# Fitting an antibody to a charged site on a DUF1330 protein

Charged side chains are costly to pull away from water, so a binder that covers them must offer suitable partners. This site on a DUF1330 domain-containing protein from Alphaproteobacteria mixes acidic and basic residues with a small nonpolar patch, and an antibody Fv had to accommodate all three. Every structure and outcome described here was computed, and no affinity was measured.

Target sequence: MPKGYWVAHIDVEDTERYKDYIAANAAPFAEYGARFLVRGGRKEVREGQMRSRTVVIEFKDFETAKACYDSVAYQDAKALRDPVSAGDMEIIEGYGG

Starting Fv: VH: QVQLQESGPGLVKPSETLSLTCTVSGFSISKNYWHWVRQAPGKGLEWLGVIGPRGDTKYNTPFTSRLTISVDTSKNQFSLKLSSVTAADTAVYYCARLRGAALDHWGQGTLVTVSS VL: EIVLTQSPDFQSVTPKEKVTITCRASQSVSNNLHWYQQKPDQSPKLLIKHISTLESGIPSRFSGSGSGTDFTLTINSLEAEDAATYYCQQNRKGTATFGQGTKLEIK

Predicted complex (target, then binder):
Amino acid sequence: MPKGYWVAHIDVEDTERYKDYIAANAAPFAEYGARFLVRGGRKEVREGQMRSRTVVIEFKDFETAKACYDSVAYQDAKALRDPVSAGDMEIIEGYGG
Amino acid sequence: QVQLQESGPGLVKPSETLSLTCTVSGFSISKNYWHWVRQAPGKGLEWLGVIGPRGDTKYNTPFTSRLTISVDTSKNQFSLKLSSVTAADTAVYYCARLRGAALDHWGQGTLVTVSS
Amino acid sequence: EIVLTQSPDFQSVTPKEKVTITCRASQSVSNNLHWYQQKPDQSPKLLIKHISTLESGIPSRFSGSGSGTDFTLTINSLEAEDAATYYCQQNRKGTATFGQGTKLEIK
Repeated sequence: MPKGYWVAHIDVEDTERYKDYIAANAAPFAEYGARFLVRGGRKEVREGQMRSRTVVIEFKDFETAKACYDSVAYQDAKALRDPVSAGDMEIIEGYGG
Repeated sequence: QVQLQESGPGLVKPSETLSLTCTVSGFSISKNYWHWVRQAPGKGLEWLGVIGPRGDTKYNTPFTSRLTISVDTSKNQFSLKLSSVTAADTAVYYCARLRGAALDHWGQGTLVTVSS
Repeated sequence: EIVLTQSPDFQSVTPKEKVTITCRASQSVSNNLHWYQQKPDQSPKLLIKHISTLESGIPSRFSGSGSGTDFTLTINSLEAEDAATYYCQQNRKGTATFGQGTKLEIK
């Protein structure tokens, strides 16, 4: 069964306040089985433009990844990051092969 | 349903402190950011400041020396104090909830007049 | 500080007409540009969030567009109840900034 992923590219505009989001997202991430594969690691942009921080999170499947995002707990956490960050984020199904 | 209600004295004397409270119902104050915005008669909206879940604040630059925003989680309220007021501080004061980067719920507003 | 400049300041309009209000930011605000309606003696009301997303309960004659620094609120087929003052607002870096407002009156 293909995994589900969050792939995000983020600029954090207030690192101290962003910590409130990190603290708040722990509960929904644990509930939905989120596993970080990339968490702001070192990167080199080779083509195009990318925001400074990349996050890749793996979930059991695409529907679980969506359920985490749509959950009340995650949306409460997201309300804390929205005013202090800018980003692009997608939920995408993994390649089975 | 989230509701916000401003309360406080409608008349404040010059040089004194304007003090207002916003009571939030239907939503936990500790889960969000909360704003104060004012509007002088016949003028546009002016943002005053914000308080977050940890009690952390940011104030609009002209107000940094006079403005204090605070939160009382046990009463589900947040408050504004503006010291050393003048007639220029006469305005309708609104509290509002920030969610999804937009102010999606507003109080009804309370007029505060600064006059001798 | 990000400054939002709206145009026009005031417009006298006829019902059924299409009305366009613009908002220009002094620097990019990404998609954090929102629109509010304020009728006389009322609180502001969120109309559109993130440039183009209508808030629940807002009539479909309202729409928003734009990117970067230039944004537009459009009212297709204006109704009398749309007479109000409209504000754009950005919310970057944990603060808020409003445009100066655009007042619409019905002829």

Residues are numbered sequentially along each chain, without an antibody numbering scheme.

In the starting model, heavy-chain Y33 and P53 rested against target L80, while heavy-chain Y33 and L98 met target P83. Salt bridges joined heavy-chain K31 and R99 to target D76, heavy-chain R54 to target D20, heavy-chain D56 to target R17, and light-chain R92 to target E13. Each candidate was made from, and compared with, the best design up to that point, called the working design.

## CDR-H2 and the nonpolar patch

The first candidate combined heavy-chain P to Y at position 53 with light-chain N to W at position 91, and its predicted affinity was lower. The proline, in CDR-H2, had lain against target L80, and the asparagine, in CDR-L3, had grazed target P83. The variant could not be placed reliably on the target. Added bulk may have been the problem, but neither mutation could be singled out, and both were dropped.

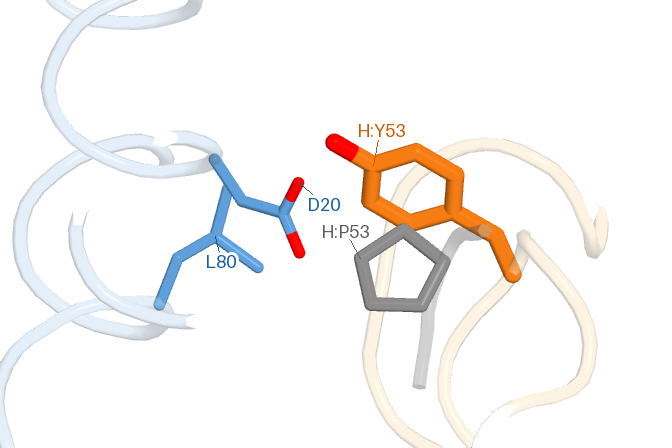
Heavy-chain P to Y at position 53, with the old side chain in gray, the new one in orange, and target D20 and L80 in blue. The close-ups each come from a single predicted structure, whose polar contacts are dashed; the discussion ignores those that don't recur across predictions.

Heavy-chain K to D at position 58 was predicted to strengthen binding. This CDR-H2 lysine had no stable partner, whereas aspartate formed a salt bridge with target R17. Light-chain N31 also gained a hydrogen bond to the backbone of target G87. The benefit could have come from the new pairing or simply from removing a positive charge near an arginine. This candidate became the working design.

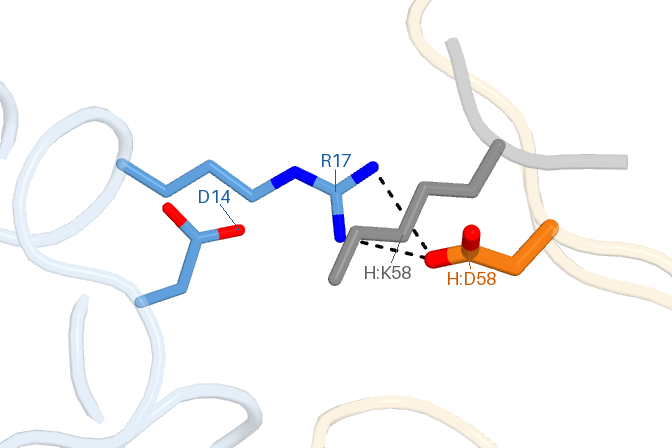
Heavy-chain K to D at position 58, beside target D14 and R17.

With heavy-chain L to E at position 98, in CDR-H3, predicted affinity was higher. Leucine had pressed against target P83, while glutamate only brushed target A79 and P83, and the binder shifted. Heavy-chain Y33 now lay against target R17 and D20 and hydrogen-bonded to the latter. The salt bridges from heavy-chain K31 to target D76 and heavy-chain D56 to target R17 disappeared. The gain probably reflected this new seating, and the mutation was carried forward.

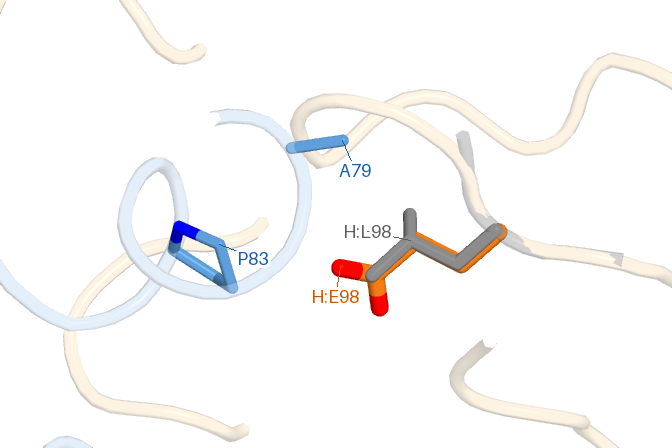
Heavy-chain L to E at position 98 near target A79 and P83, with the old binder laid onto the new pose.

## CDR-H1 and the helix bearing target D20

A candidate carrying heavy-chain Y to W at position 33 and light-chain K to N at position 93 was predicted to bind far more weakly. In CDR-H1, tryptophan preserved the tyrosine's contacts with target R17, D20 and L80, including a hydrogen bond to D20, and also reached target P83 and V84. In CDR-L3, asparagine kept the backbone hydrogen bond to target P83 but lost the lysine's contact with target E13. These changes did not explain so large a decline or show which mutation caused it. Neither was kept.

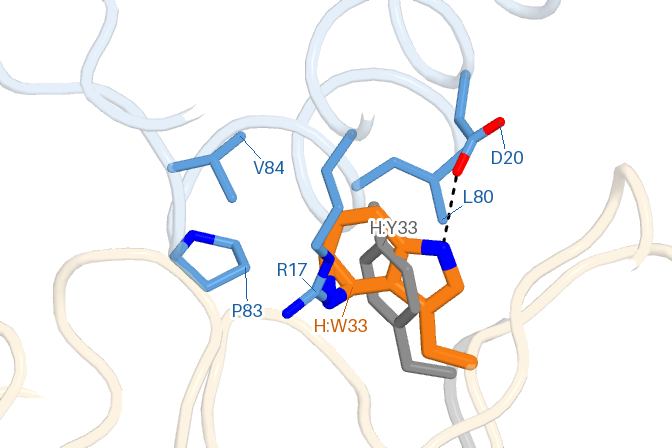
Heavy-chain Y to W at position 33, among target R17, D20, L80, P83 and V84.

Heavy-chain Y to Q at position 33, together with heavy-chain R to Y at position 54, was predicted to be very harmful. The CDR-H2 arginine had formed a salt bridge with target D20, lain along target K19 and hydrogen-bonded to the backbone of target E16. No dependable binding arrangement emerged for the variant, perhaps because both polar partners of target D20 were replaced at once. The pair was discarded.

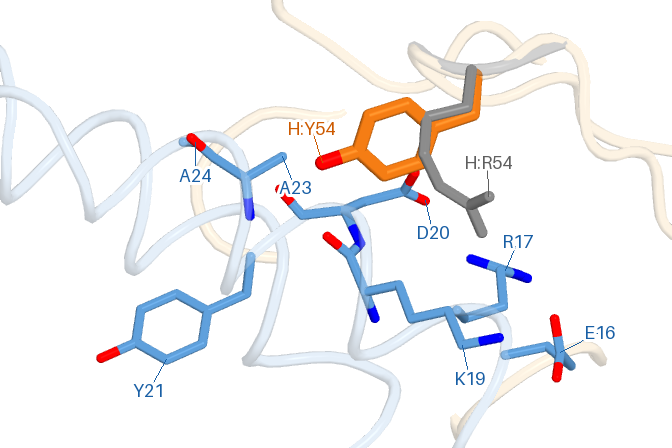
Heavy-chain R to Y at position 54, with the variant laid onto the earlier pose beside target E16, R17, K19, D20, Y21, A23 and A24.

## The CDR3 loops

Predicted affinity was much lower after heavy-chain R to S at position 99. The CDR-H3 arginine had paired with target D76 and leaned on target A79, whereas serine made only glancing contact with A79. Serine can form hydrogen bonds, but it was probably too short to reach the acid on this helix. The working design kept its arginine.

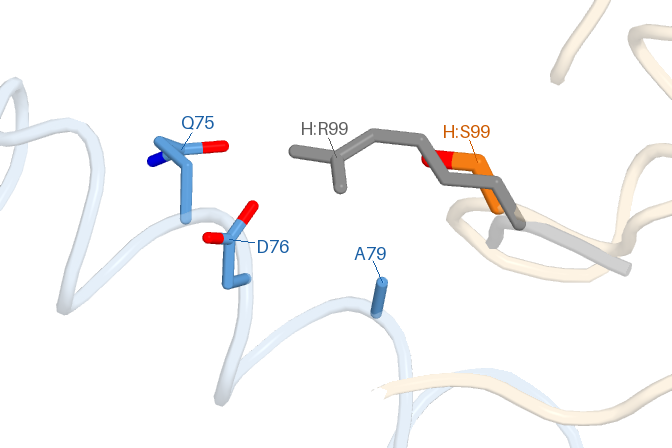
Heavy-chain R to S at position 99, facing target Q75, D76 and A79.

Light-chain R to Y at position 92 and G to F at position 94 were together predicted to weaken binding. Tyrosine stayed against target E13 but replaced the salt bridge with a hydrogen bond. Phenylalanine touched target R17, P83 and V84, without the glycine's backbone hydrogen bond to R17. Elsewhere, light-chain N32 lost its bond to the backbone of target D82, although heavy-chain D58 was no longer close to the like charge of target D14. Lost polar contacts may have outweighed the added packing, and neither mutation was retained.

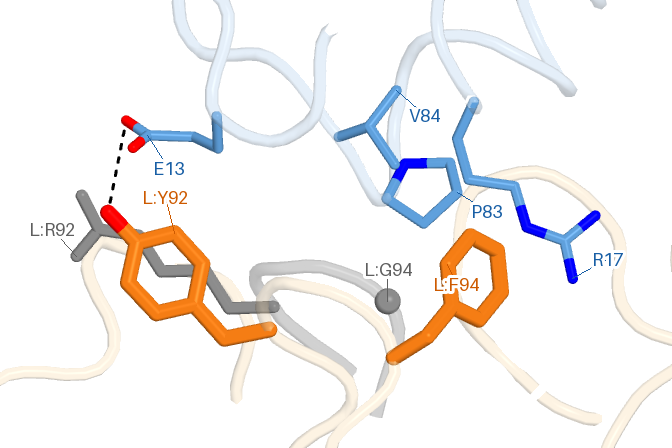
Light-chain G to F at position 94 and R to Y at position 92, with target E13, R17, P83 and V84.

Heavy-chain R to Y at position 99 left predicted affinity about the same. In place of the salt bridge, tyrosine hydrogen-bonded to target D76 and the backbone of target Q75, while lying against D76 and A79. A large side chain with a polar tip could apparently substitute for the charge. With no clear gain, the working design stayed unchanged.

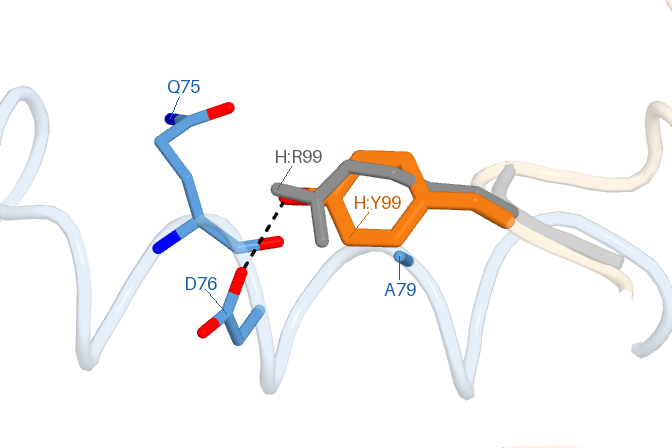
Heavy-chain R to Y at position 99, next to target Q75, D76 and A79.

Light-chain R to G at position 92 was predicted to be harmless, with no real gain either. The arginine's packing and salt bridge with target E13 vanished, and glycine merely skimmed target P83. That bridge seemed to contribute little, as often happens when water can satisfy both charges nearly as well. The mutation was not adopted.

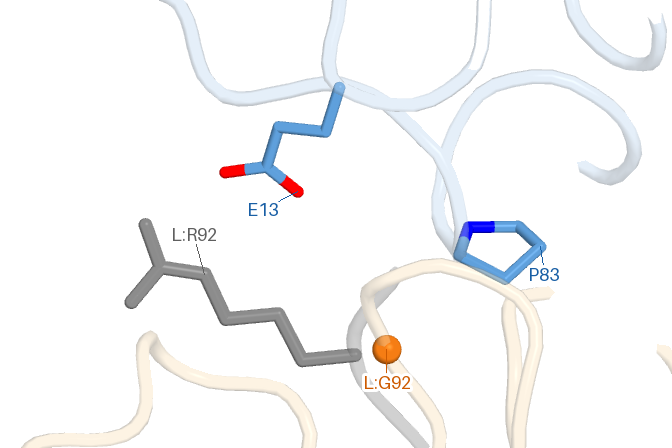
Light-chain R to G at position 92, with target E13 and P83.

The candidate with heavy-chain G to Y at position 100 was predicted to bind more weakly. This CDR-H3 glycine had scarcely met target A79 and D82, whereas tyrosine hydrogen-bonded to target Q75 and rested on target K78 and A79. The added contacts did not account for the decline. The loop may have needed a backbone shape that glycine adopts more easily, and the glycine stayed.

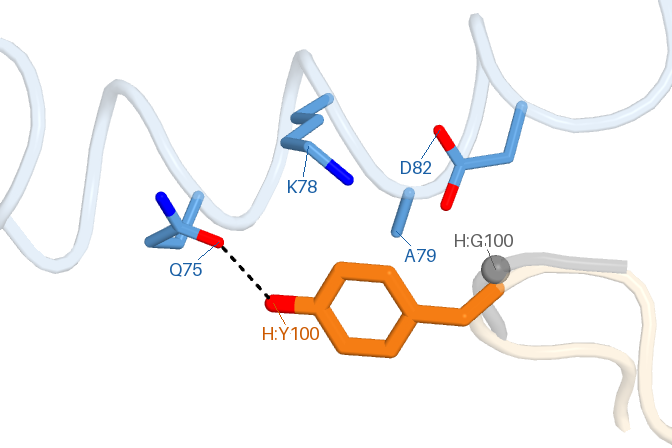
Heavy-chain G to Y at position 100, alongside target Q75, K78, A79 and D82.

One residue further on, heavy-chain A to L at position 101 lowered predicted affinity. Both side chains sat against target P83, but with leucine the binder moved. Heavy-chain R54 reached target A23, and heavy-chain E98 replaced D58 as the salt-bridge partner of target R17. Heavy-chain R99 lost its bridge to target D76. The larger side chain may have levered the binder out of a better position, and it was set aside.

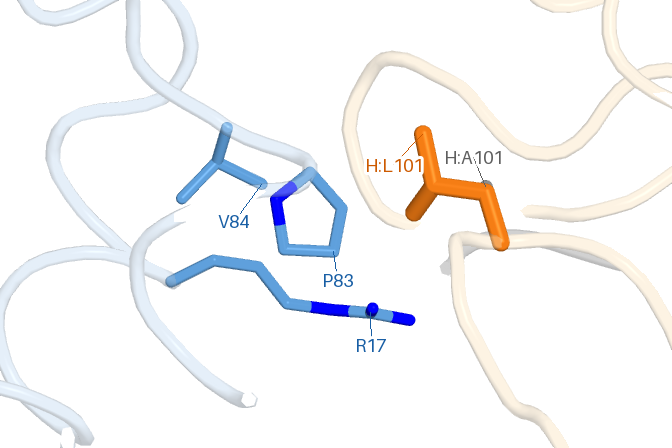
Heavy-chain A to L at position 101 near target R17, P83 and V84, with the old binder laid onto the new pose.

## Around target R17 and D82

Heavy-chain D to G at position 58 made little difference to predicted affinity. Glycine had no lasting contact with the target, so both the attraction to target R17 and the repulsion from target D14 were removed. These may have roughly cancelled, which suggested that the earlier gain here owed much to losing lysine. Aspartate remained in the working design.

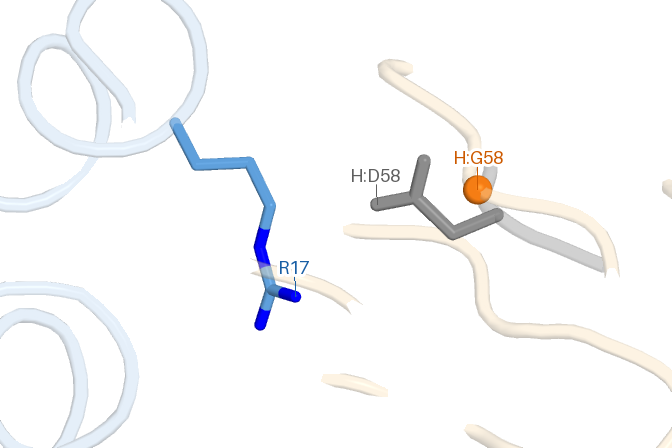
Heavy-chain D to G at position 58, beside target R17.

Heavy-chain G to P at position 100 was predicted to weaken binding greatly. Like glycine, proline hardly reached target A79 and D82. However, light-chain N32 lost its hydrogen bond to the backbone of target D82, and target R17 switched partners from heavy-chain D58 to E98. Proline restricts the backbone, so this result and the tyrosine result both pointed to a need for glycine's conformational freedom. The mutation was dropped.

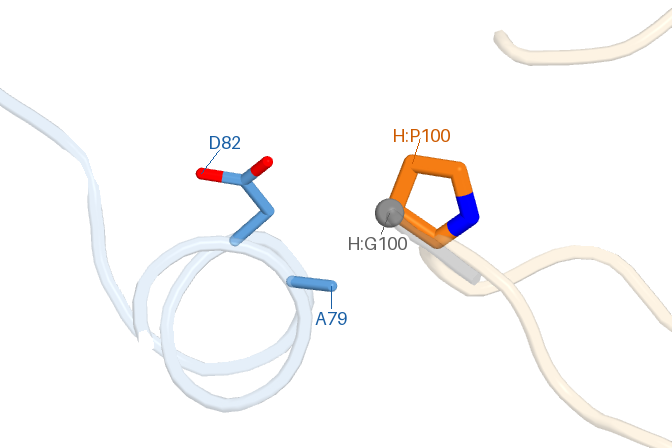
Heavy-chain G to P at position 100, with target A79 and D82.

Predicted affinity was lower with heavy-chain Y to F at position 33. The ring still lay against target R17, D20 and L80, but the hydrogen bond to D20 was gone. Because these amino acids differ only by a hydroxyl group, this was fairly direct evidence that the bond mattered in the model. Tyrosine was retained.

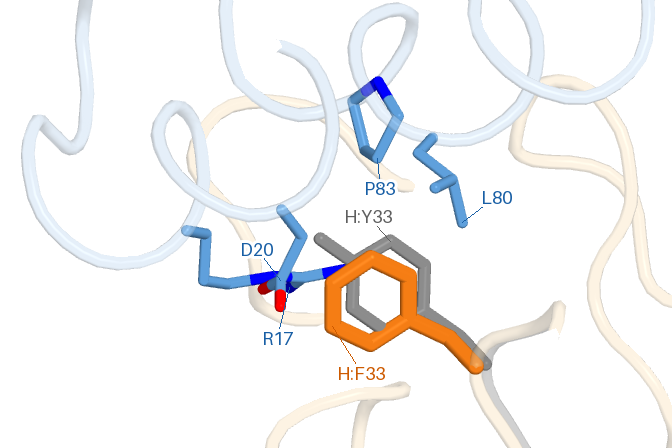
Heavy-chain Y to F at position 33, among target R17, D20, L80 and P83.

In CDR-L1, light-chain N to L at position 32 was predicted to be strongly harmful. Leucine is similar in size to asparagine, but its side chain could not supply the hydrogen bond to the backbone of target D82. It settled against target P83 instead, and heavy-chain K31 regained its salt bridge with target D76. Neither contact appeared to compensate for the missing bond, and the asparagine stayed.

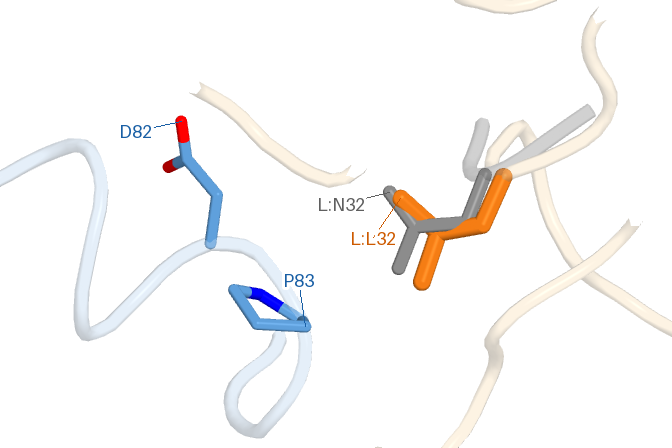
Light-chain N to L at position 32, next to target D82 and P83.

## The helical face and its rim

With heavy-chain L in place of Y at position 33, the candidate was predicted to bind far more weakly. Its placement was too uncertain for contacts to be read. Leucine lacks both the hydroxyl that bonded to target D20 and the flat ring that met target R17 and L80. Since phenylalanine had cost less, aromatic shape probably mattered too. The working design was unchanged.

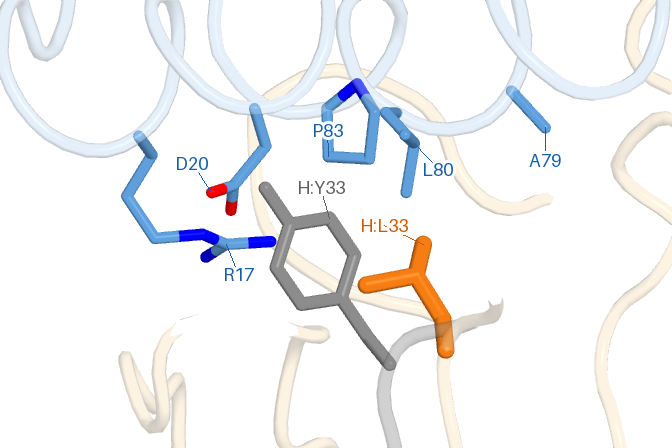
Heavy-chain Y to L at position 33, with target R17, D20, A79, L80 and P83.

Pairing heavy-chain Y to F at position 33 with heavy-chain D to G at position 56 gave a much lower predicted affinity. Phenylalanine again kept the packing without the hydrogen bond. The CDR-H2 aspartate had sat near the like charge of target D20, and glycine found no partner. The pair fared worse than phenylalanine alone, implicating the glycine in this setting, although the contacts did not explain why. Aspartate may have helped shape the loop. Both mutations were discarded.

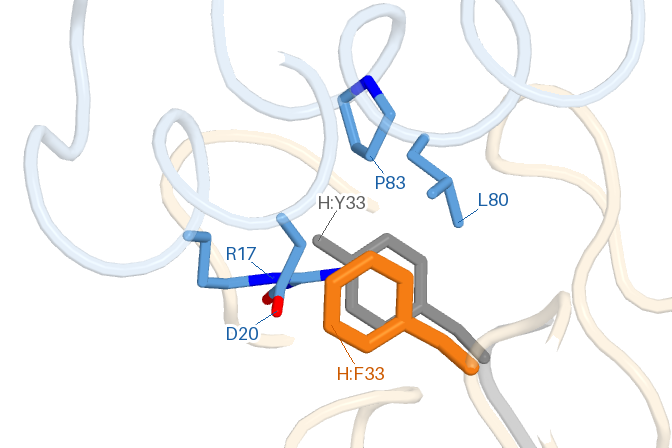
Heavy-chain Y to F at position 33 in the paired candidate, with target R17, D20, L80 and P83.

Heavy-chain R to Y at position 99, combined with light-chain S to N at position 30, was predicted to strengthen binding. Tyrosine exchanged the salt bridge to target D76 for a hydrogen bond and lay against D76 and A79. In CDR-L1, serine had made no consistent contact, while asparagine lightly touched target E13 and A86. Since the tyrosine alone had been neutral, asparagine appeared to help in its presence, though such faint contacts offered little explanation. Both mutations entered the working design.

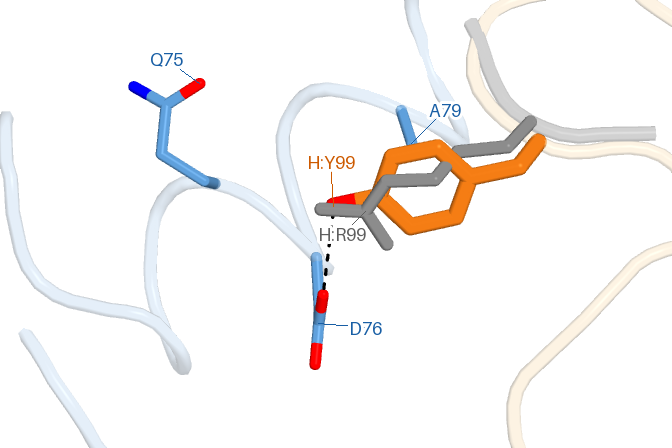
Heavy-chain R to Y at position 99 in the paired candidate, facing target Q75, D76 and A79.

## The whole interface

That candidate was the best overall and was predicted to bind far more tightly than the start, with moderate confidence in its modelled interface. It carried heavy-chain K to D at position 58, L to E at position 98 and R to Y at position 99, plus light-chain S to N at position 30.

Final Fv: VH: QVQLQESGPGLVKPSETLSLTCTVSGFSISKNYWHWVRQAPGKGLEWLGVIGPRGDTDYNTPFTSRLTISVDTSKNQFSLKLSSVTAADTAVYYCAREYGAALDHWGQGTLVTVSS VL: EIVLTQSPDFQSVTPKEKVTITCRASQSVNNNLHWYQQKPDQSPKLLIKHISTLESGIPSRFSGSGSGTDFTLTINSLEAEDAATYYCQQNRKGTATFGQGTKLEIK

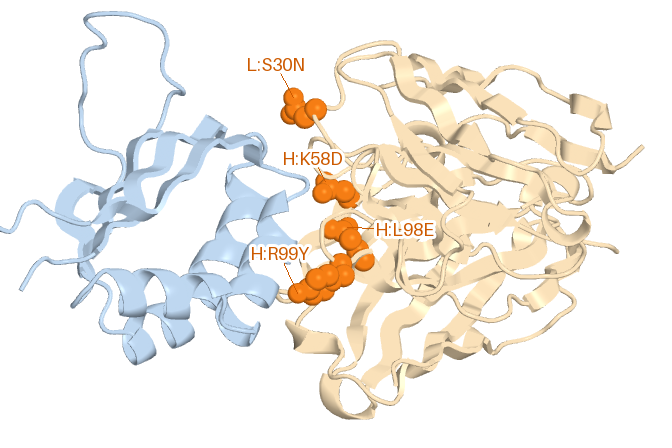
The final complex, with the target in pale blue, the binder in pale orange, and side chains that differ from the start as orange spheres.

The predictions favored a binder that combined packing with well-placed hydrogen bonds. Heavy-chain position 33 was best served by tyrosine, with its ring against target R17 and L80 and its hydroxyl available to target D20. Light-chain position 32 favored asparagine, bonded to the backbone of target D82. Heavy-chain position 99 needed the reach and polar tip of arginine or tyrosine to engage target D76. Heavy-chain P53 and R54 and the backbone of light-chain K93 and G94 also held contacts, but none was tested alone.

Around these residues, the predictions preferred aspartate or glycine to lysine at heavy-chain position 58, glutamate to leucine at heavy-chain position 98, and asparagine at light-chain position 30 alongside heavy-chain Y99. The salt bridge from light-chain R92 seemed dispensable. The changes to avoid were enlarging or stiffening heavy-chain G100, enlarging heavy-chain A101, and trading the hydrogen bonds to target D20 or D82 for purely nonpolar contact.